# A minibinder and its interface with an Agromyces oxidoreductase

The target is a nitroreductase family deazaflavin-dependent oxidoreductase from Agromyces.

Target: MAMKKPGPVLRWFARAPYVAYRARLGWLFGSRFLMITTTGRKTGTARRTMLEVAALDGRGAASAVPTLWVIASRGRNTDWYRNAVAGGPVQVDWKSYHASVRAYPLDARERVDLLADYRRHHPKAAALLSRGVLGEELTDDPEAVRRLATELRALRLEPVSREA

Starting binder: MELEELLAFLRSLDTESARRMVRILEELFGEEEDVDVVLVEAEDDDEDSVGYLVMVRSKDDAVGFYIDADGDIYLLH

Predicted structure:
Amino acid sequence: MAMKKPGPVLRWFARAPYVAYRARLGWLFGSRFLMITTTGRKTGTARRTMLEVAALDGRGAASAVPTLWVIASRGRNTDWYRNAVAGGPVQVDWKSYHASVRAYPLDARERVDLLADYRRHHPKAAALLSRGVLGEELTDDPEAVRRLATELRALRLEPVSREA
Amino acid sequence: MELEELLAFLRSLDTESARRMVRILEELFGEEEDVDVVLVEAEDDDEDSVGYLVMVRSKDDAVGFYIDADGDIYLLH
Repeated sequence: MAMKKPGPVLRWFARAPYVAYRARLGWLFGSRFLMITTTGRKTGTARRTMLEVAALDGRGAASAVPTLWVIASRGRNTDWYRNAVAGGPVQVDWKSYHASVRAYPLDARERVDLLADYRRHHPKAAALLSRGVLGEELTDDPEAVRRLATELRALRLEPVSREA
Repeated sequence: MELEELLAFLRSLDTESARRMVRILEELFGEEEDVDVVLVEAEDDDEDSVGYLVMVRSKDDAVGFYIDADGDIYLLH
């Protein structure tokens, strides 16, 4: 069945992901996506974008937001990545939760390990990532994983303690 | 929304990146049952535009991307 263009209801509902998260509608995006808020290097103002969660770890967390990993597929040419590593404030909205986080860039070994884990748990998402970064080639070769890790950057996002 | 409806929409954008995304989605999801597609209008400050956020989900995996005002595709990475 052919469906018309997206309906008015769907369009108004998610006109701004920020509004959706603030209205506790973040469950529409599930655990696989987050909104990152960084501070613009030039403007000093909040900058928001949606990212895929490449991995998460909730073990031992004192926060409702777990440790989250995100990938910058355009590497250092990615504005949110540059803003996050510049040392300004970083926040995430994930599911119904909001937290300030510390951003830790992954080194080369950590990126390889992240990508290997990512492919195991999210094979379709990993295939899309590889096509976006390496062009139209699908890579299941370990050397392809290392090449992909060279072309991208990644952050570990750790929630800072909420007020006690 | 159904996957075929998303594919038809992407084809209508007439950009190289949208044509590439159609091929990728067909390869990744074309044989899948119960594919769920969410397409919502969204701002993205990193891209300085208003366009569409798209999520394509099957039983075991999901992919996401952004369609800007010019019909160009960006990954959520």

All structures and binding outcomes here are computed predictions, with no measurements behind them.

## The binder's strands and loops

What would you expect if the binder carried V50E?

Prediction: Expect roughly unchanged binding. Neither valine nor glutamate at this second-strand position keeps contact with the target, so the new charge has no evident partner. The starting binder remains the parent sequence, the best design so far, from which each candidate is made.

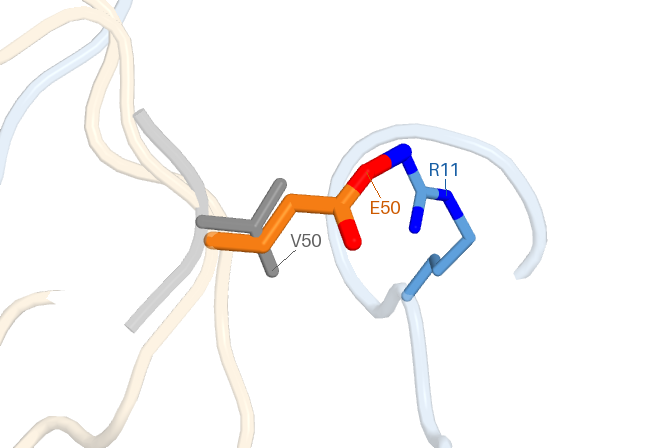
V50E near target R11, with the old side chain gray, the new one orange and the target blue. In every panel, a dashed line is a polar contact in that particular model; the text counts only contacts that most of the models share.

True or false: E43Y would cost the binder some predicted binding.

Prediction: False; binding is retained. The first-strand glutamate only grazes target R15, and the larger tyrosine merely brushes target R11, A14 and R15 as the binder shifts. The replacement is not kept.

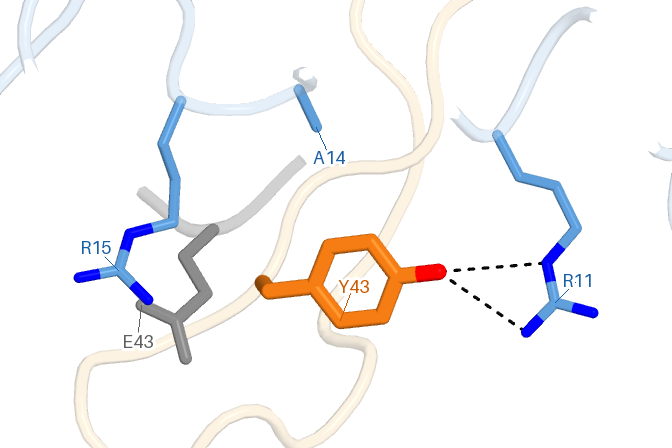
E43Y beside target R11, A14 and R15, with the old binder overlaid on the new pose.

What happens to binding with E32V and A42Q?

Prediction: It stays about level. Binder loop residue 32 loses its salt bridge to target K124, while first-strand residue 42 leaves target P17 and just reaches target M50. The binder shifts and forms new contacts elsewhere, which may compensate. Neither replacement is carried forward.

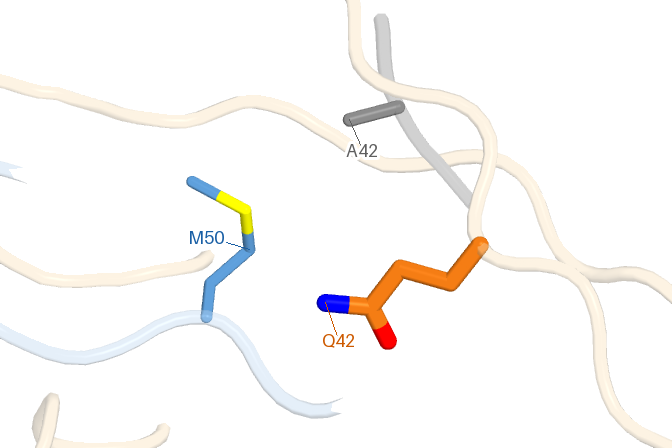
A42Q near target M50, with the old binder overlaid on the new pose.

Suppose D44S and H77Q were present. Would this be a poorer binder?

Prediction: No, about as good as before. Serine in the first strand gives up the aspartate's hydrogen bond to target T49. At the binder's C-terminus, glutamine preserves histidine's hydrogen bond to target E52 and adds bonds to target Y118 and, through its backbone, S73. Gain and loss may cancel, and the parent sequence stands.

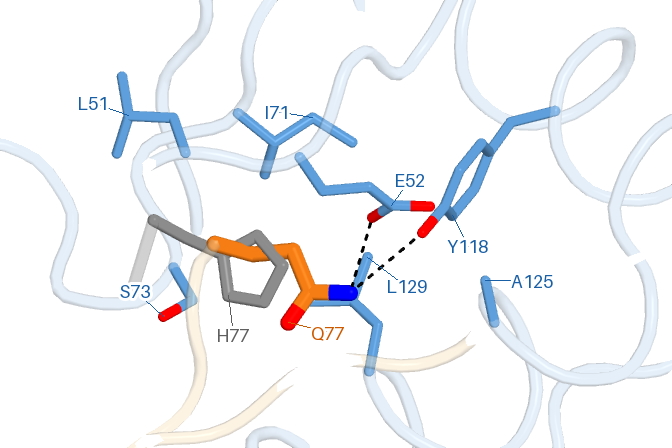
H77Q among target E52, I71, S73, Y118 and L129.

Does R57W make a better, worse or equivalent binder?

Prediction: Equivalent. The third-strand arginine hardly reaches target L28, whereas tryptophan rests against target F29 and F33. An aromatic ring suits that patch, but binder L53 loses contact with target F29, perhaps offsetting the benefit. Arginine stays.

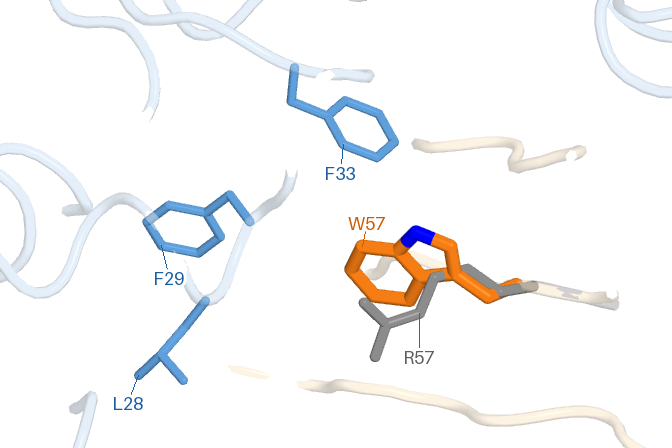
R57W beside target L28, F29 and F33.

What would you expect from L39V?

Prediction: Expect much the same binding. The first-strand leucine lies against target P6, and the shorter valine has no lasting contact, suggesting that this interaction contributes little. The parent sequence keeps leucine.

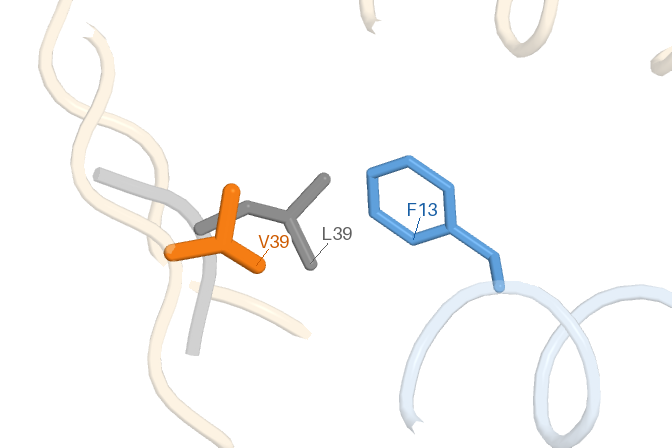
L39V near target F13, with the old binder overlaid on the new pose.

True or false: E41L would reduce predicted binding.

Prediction: False; it holds about steady. The first-strand glutamate skims target R11, A14 and A16, while leucine settles against target L10 and A14. Binder E43 also gains a salt bridge to target R11, although binder L53 leaves target F29. The contacts do not clearly explain the lack of benefit, and the replacement is dropped.

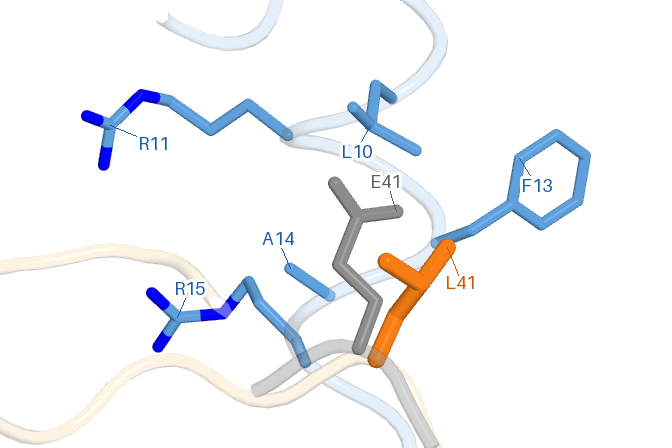
E41L beside target L10, R11, F13, A14 and R15.

## The binder's helices and sheet

What happens to binding if we go with E27K and D61L?

Prediction: It gets far weaker. In the parent sequence, second-helix E27 forms a salt bridge with target R131. Binder D61, on the fourth strand, pairs with target R32 and hydrogen-bonds to the backbone of target K124 and A125. Lysine reverses one charge, and leucine's side chain can form neither kind of bond. These changes plausibly explain the loss, but the candidate cannot be placed reliably on the target, and neither replacement can be blamed alone. Both are discarded.

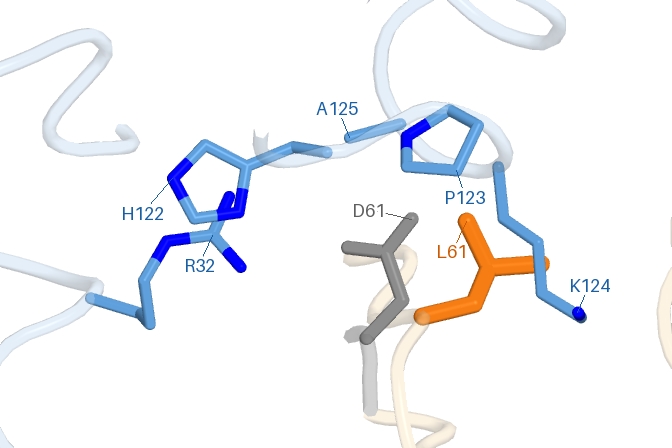
D61L overlaid on the earlier pose, near target R32, H122, K124 and A125.

Suppose E43I and R57E were present. Would binding be poorer?

Prediction: No, about the same. Isoleucine gives position 43 a nonpolar surface against target R11 and W12, while position 57 loses its faint touch on target L28. The binder shifts, and the parent sequence is unchanged.

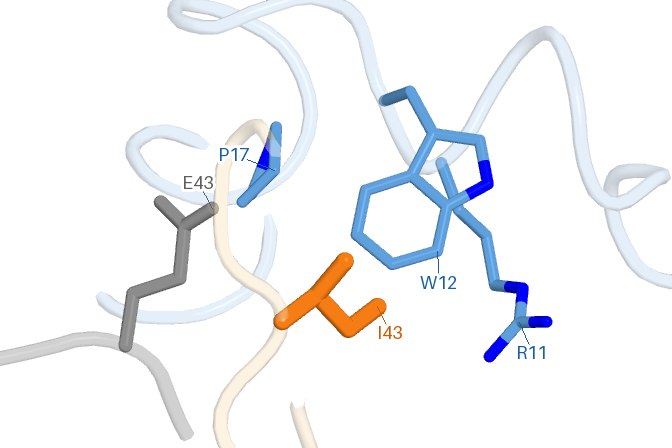
E43I near target R11, W12 and P17, with the old binder overlaid on the new pose.

Is the binder better, worse or equivalent with F29S?

Prediction: Far worse. The binder's second-helix phenylalanine lies against target K124, which small, polar serine scarcely reaches. The pose changes, and binder E32 loses its salt bridge to that lysine. Since the E32V and A42Q candidate tolerates losing this bridge, the missing ring is the likelier cause, perhaps because it also supports the binder's fold. Phenylalanine stays.

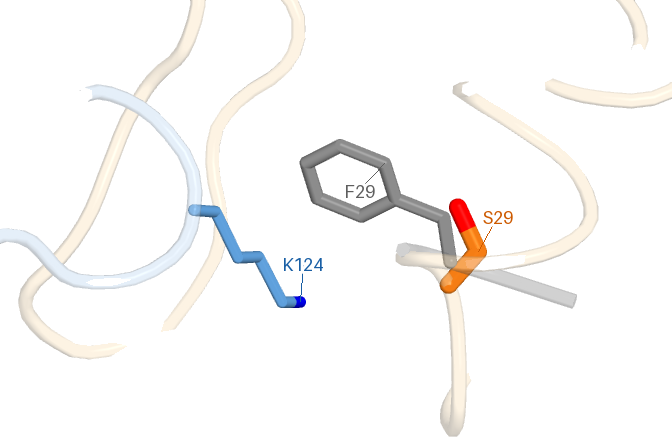
Binder F29S beside target K124.

What would you expect if E5M were applied?

Prediction: Expect little change in binding. Neither side chain at this first-helix position makes sustained contact with the target. The replacement is not adopted.

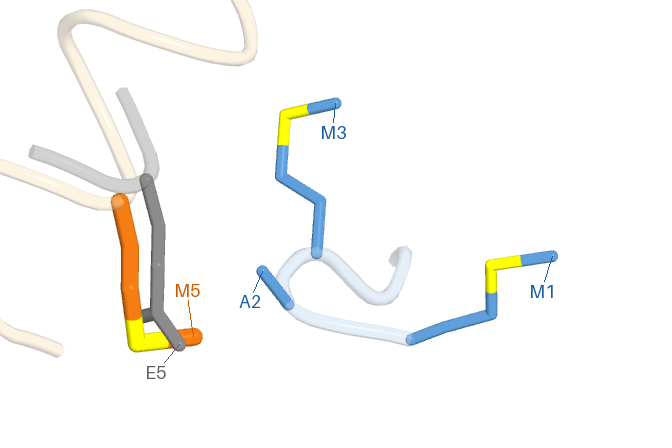
E5M with target M1, A2 and M3.

True or false: F29Y with D48N would cost the binder some predicted binding.

Prediction: False; binding is about the same. Tyrosine preserves the ring and its contact with target K124, consistent with a need for bulk here. Second-strand residue 48 loses its salt bridge to target R47 without an evident net penalty. Neither replacement is kept.

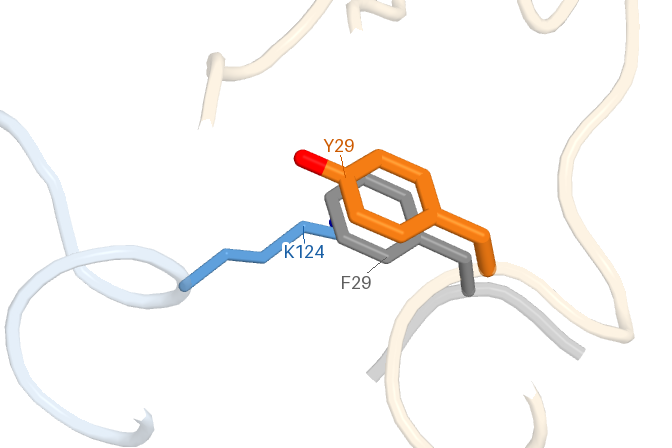
Binder F29Y beside target K124.

## The binder's C-terminus

What happens to binding with H77L?

Prediction: It gets weaker. Leucine still contacts target I71 and L129 but cannot hydrogen-bond to target E52 through its side chain. Histidine and glutamine both can, which suggests that this partly polar site prefers a hydrogen-bonding residue. The parent sequence keeps histidine.

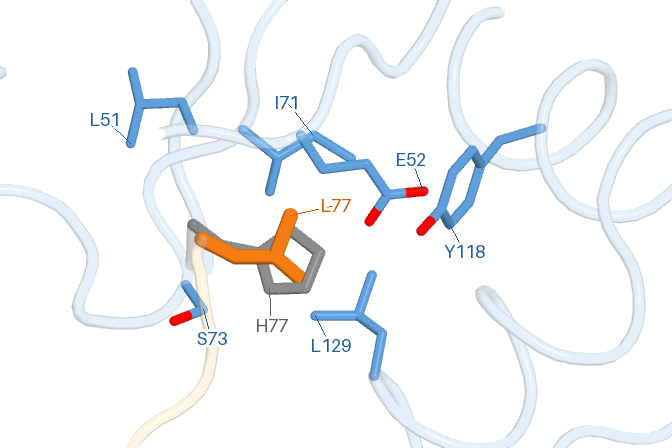
H77L among target E52, I71, S73, Y118 and L129.

## Along the target's helices

Suppose E41P were present. Would this be a poorer binder?

Prediction: No, a better one. Where glutamate only skims the target helix, proline fits against its L10, F13 and A14, although binder L53 loses contact with target F29. Leucine here brings no predicted gain, so nonpolar character alone seems insufficient. Proline's compact ring, its contact with target F13 or its constrained backbone may make the difference. E41P enters the parent sequence.

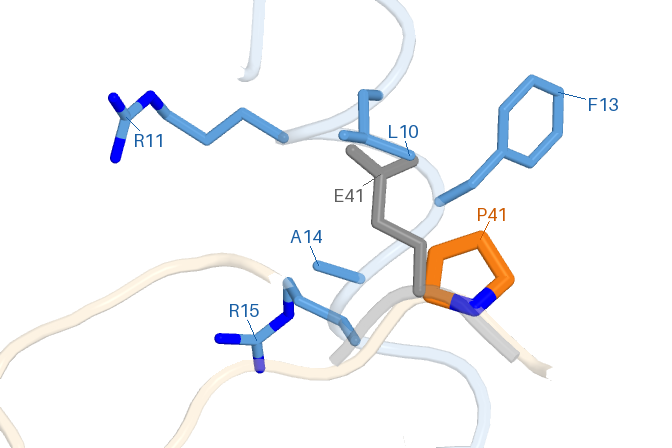
E41P beside target L10, R11, F13, A14 and R15.

With S58Y and A69L added, is the binder better, worse or equivalent?

Prediction: Better. On the third strand, tyrosine lies against target K124, which serine hardly reaches. At loop position 69, leucine keeps alanine's contact with target P6 and extends to target L10. Elsewhere, binder L53 regains target F29, while contacts with target M3 are lost. Both larger side chains plausibly bury more surface, but their contributions cannot be separated. Both are carried forward.

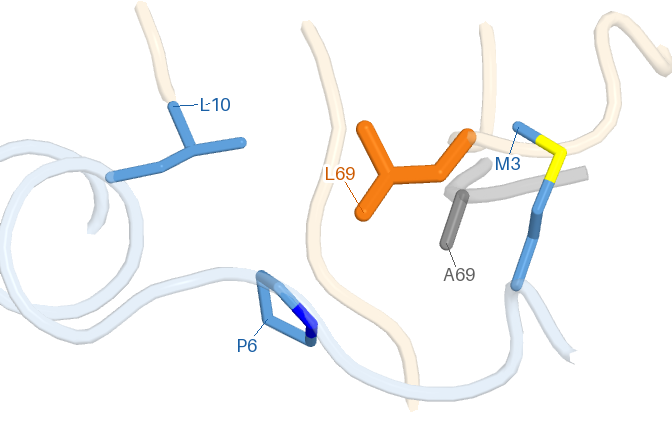
A69L near target M3, P6 and L10.

## The whole interface

The best predicted design combines E41P, S58Y and A69L: MELEELLAFLRSLDTESARRMVRILEELFGEEEDVDVVLVPAEDDDEDSVGYLVMVRYKDDAVGFYIDLDGDIYLLH

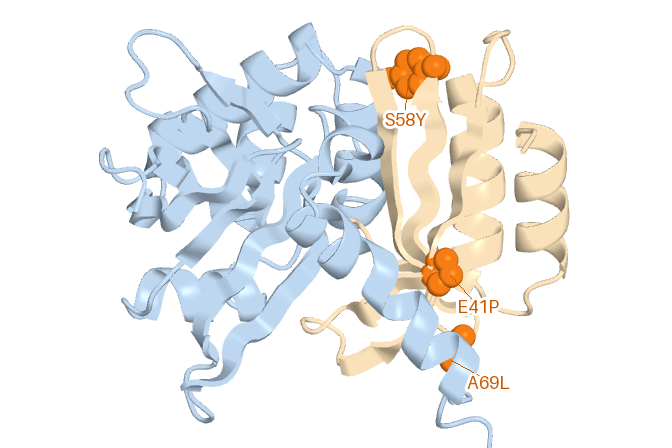
The final complex, with the target pale blue, the binder pale orange and side chains that differ from the start as orange spheres.

What does this target want from a binder?

The predictions favor acidic residues facing the target's arginines. Binder E27 and D61 pair with target R131 and R32, while binder D46 and E47, never varied here, pair with target R74. They also favor an aromatic ring at binder position 29 against target K124, and a hydrogen-bonding side chain at position 77 near target E52 and Y118.

Nonpolar contacts carry much of the remaining modelled interface: binder M21, I24, V63 and L75 meet target L128, and binder L53, M55 and L76 cover the patch around target F29 and F33. The predicted gains come from proline at 41 against the target's first helix, and from tyrosine at 58 together with leucine at 69.

The predictions argue against removing the acids at 27 and 61 together, shrinking 29 to serine, or placing leucine at 77. Extra contact alone is no guarantee, since leucine at 41 and tryptophan at 57 each touch more of the target yet leave predicted binding about the same.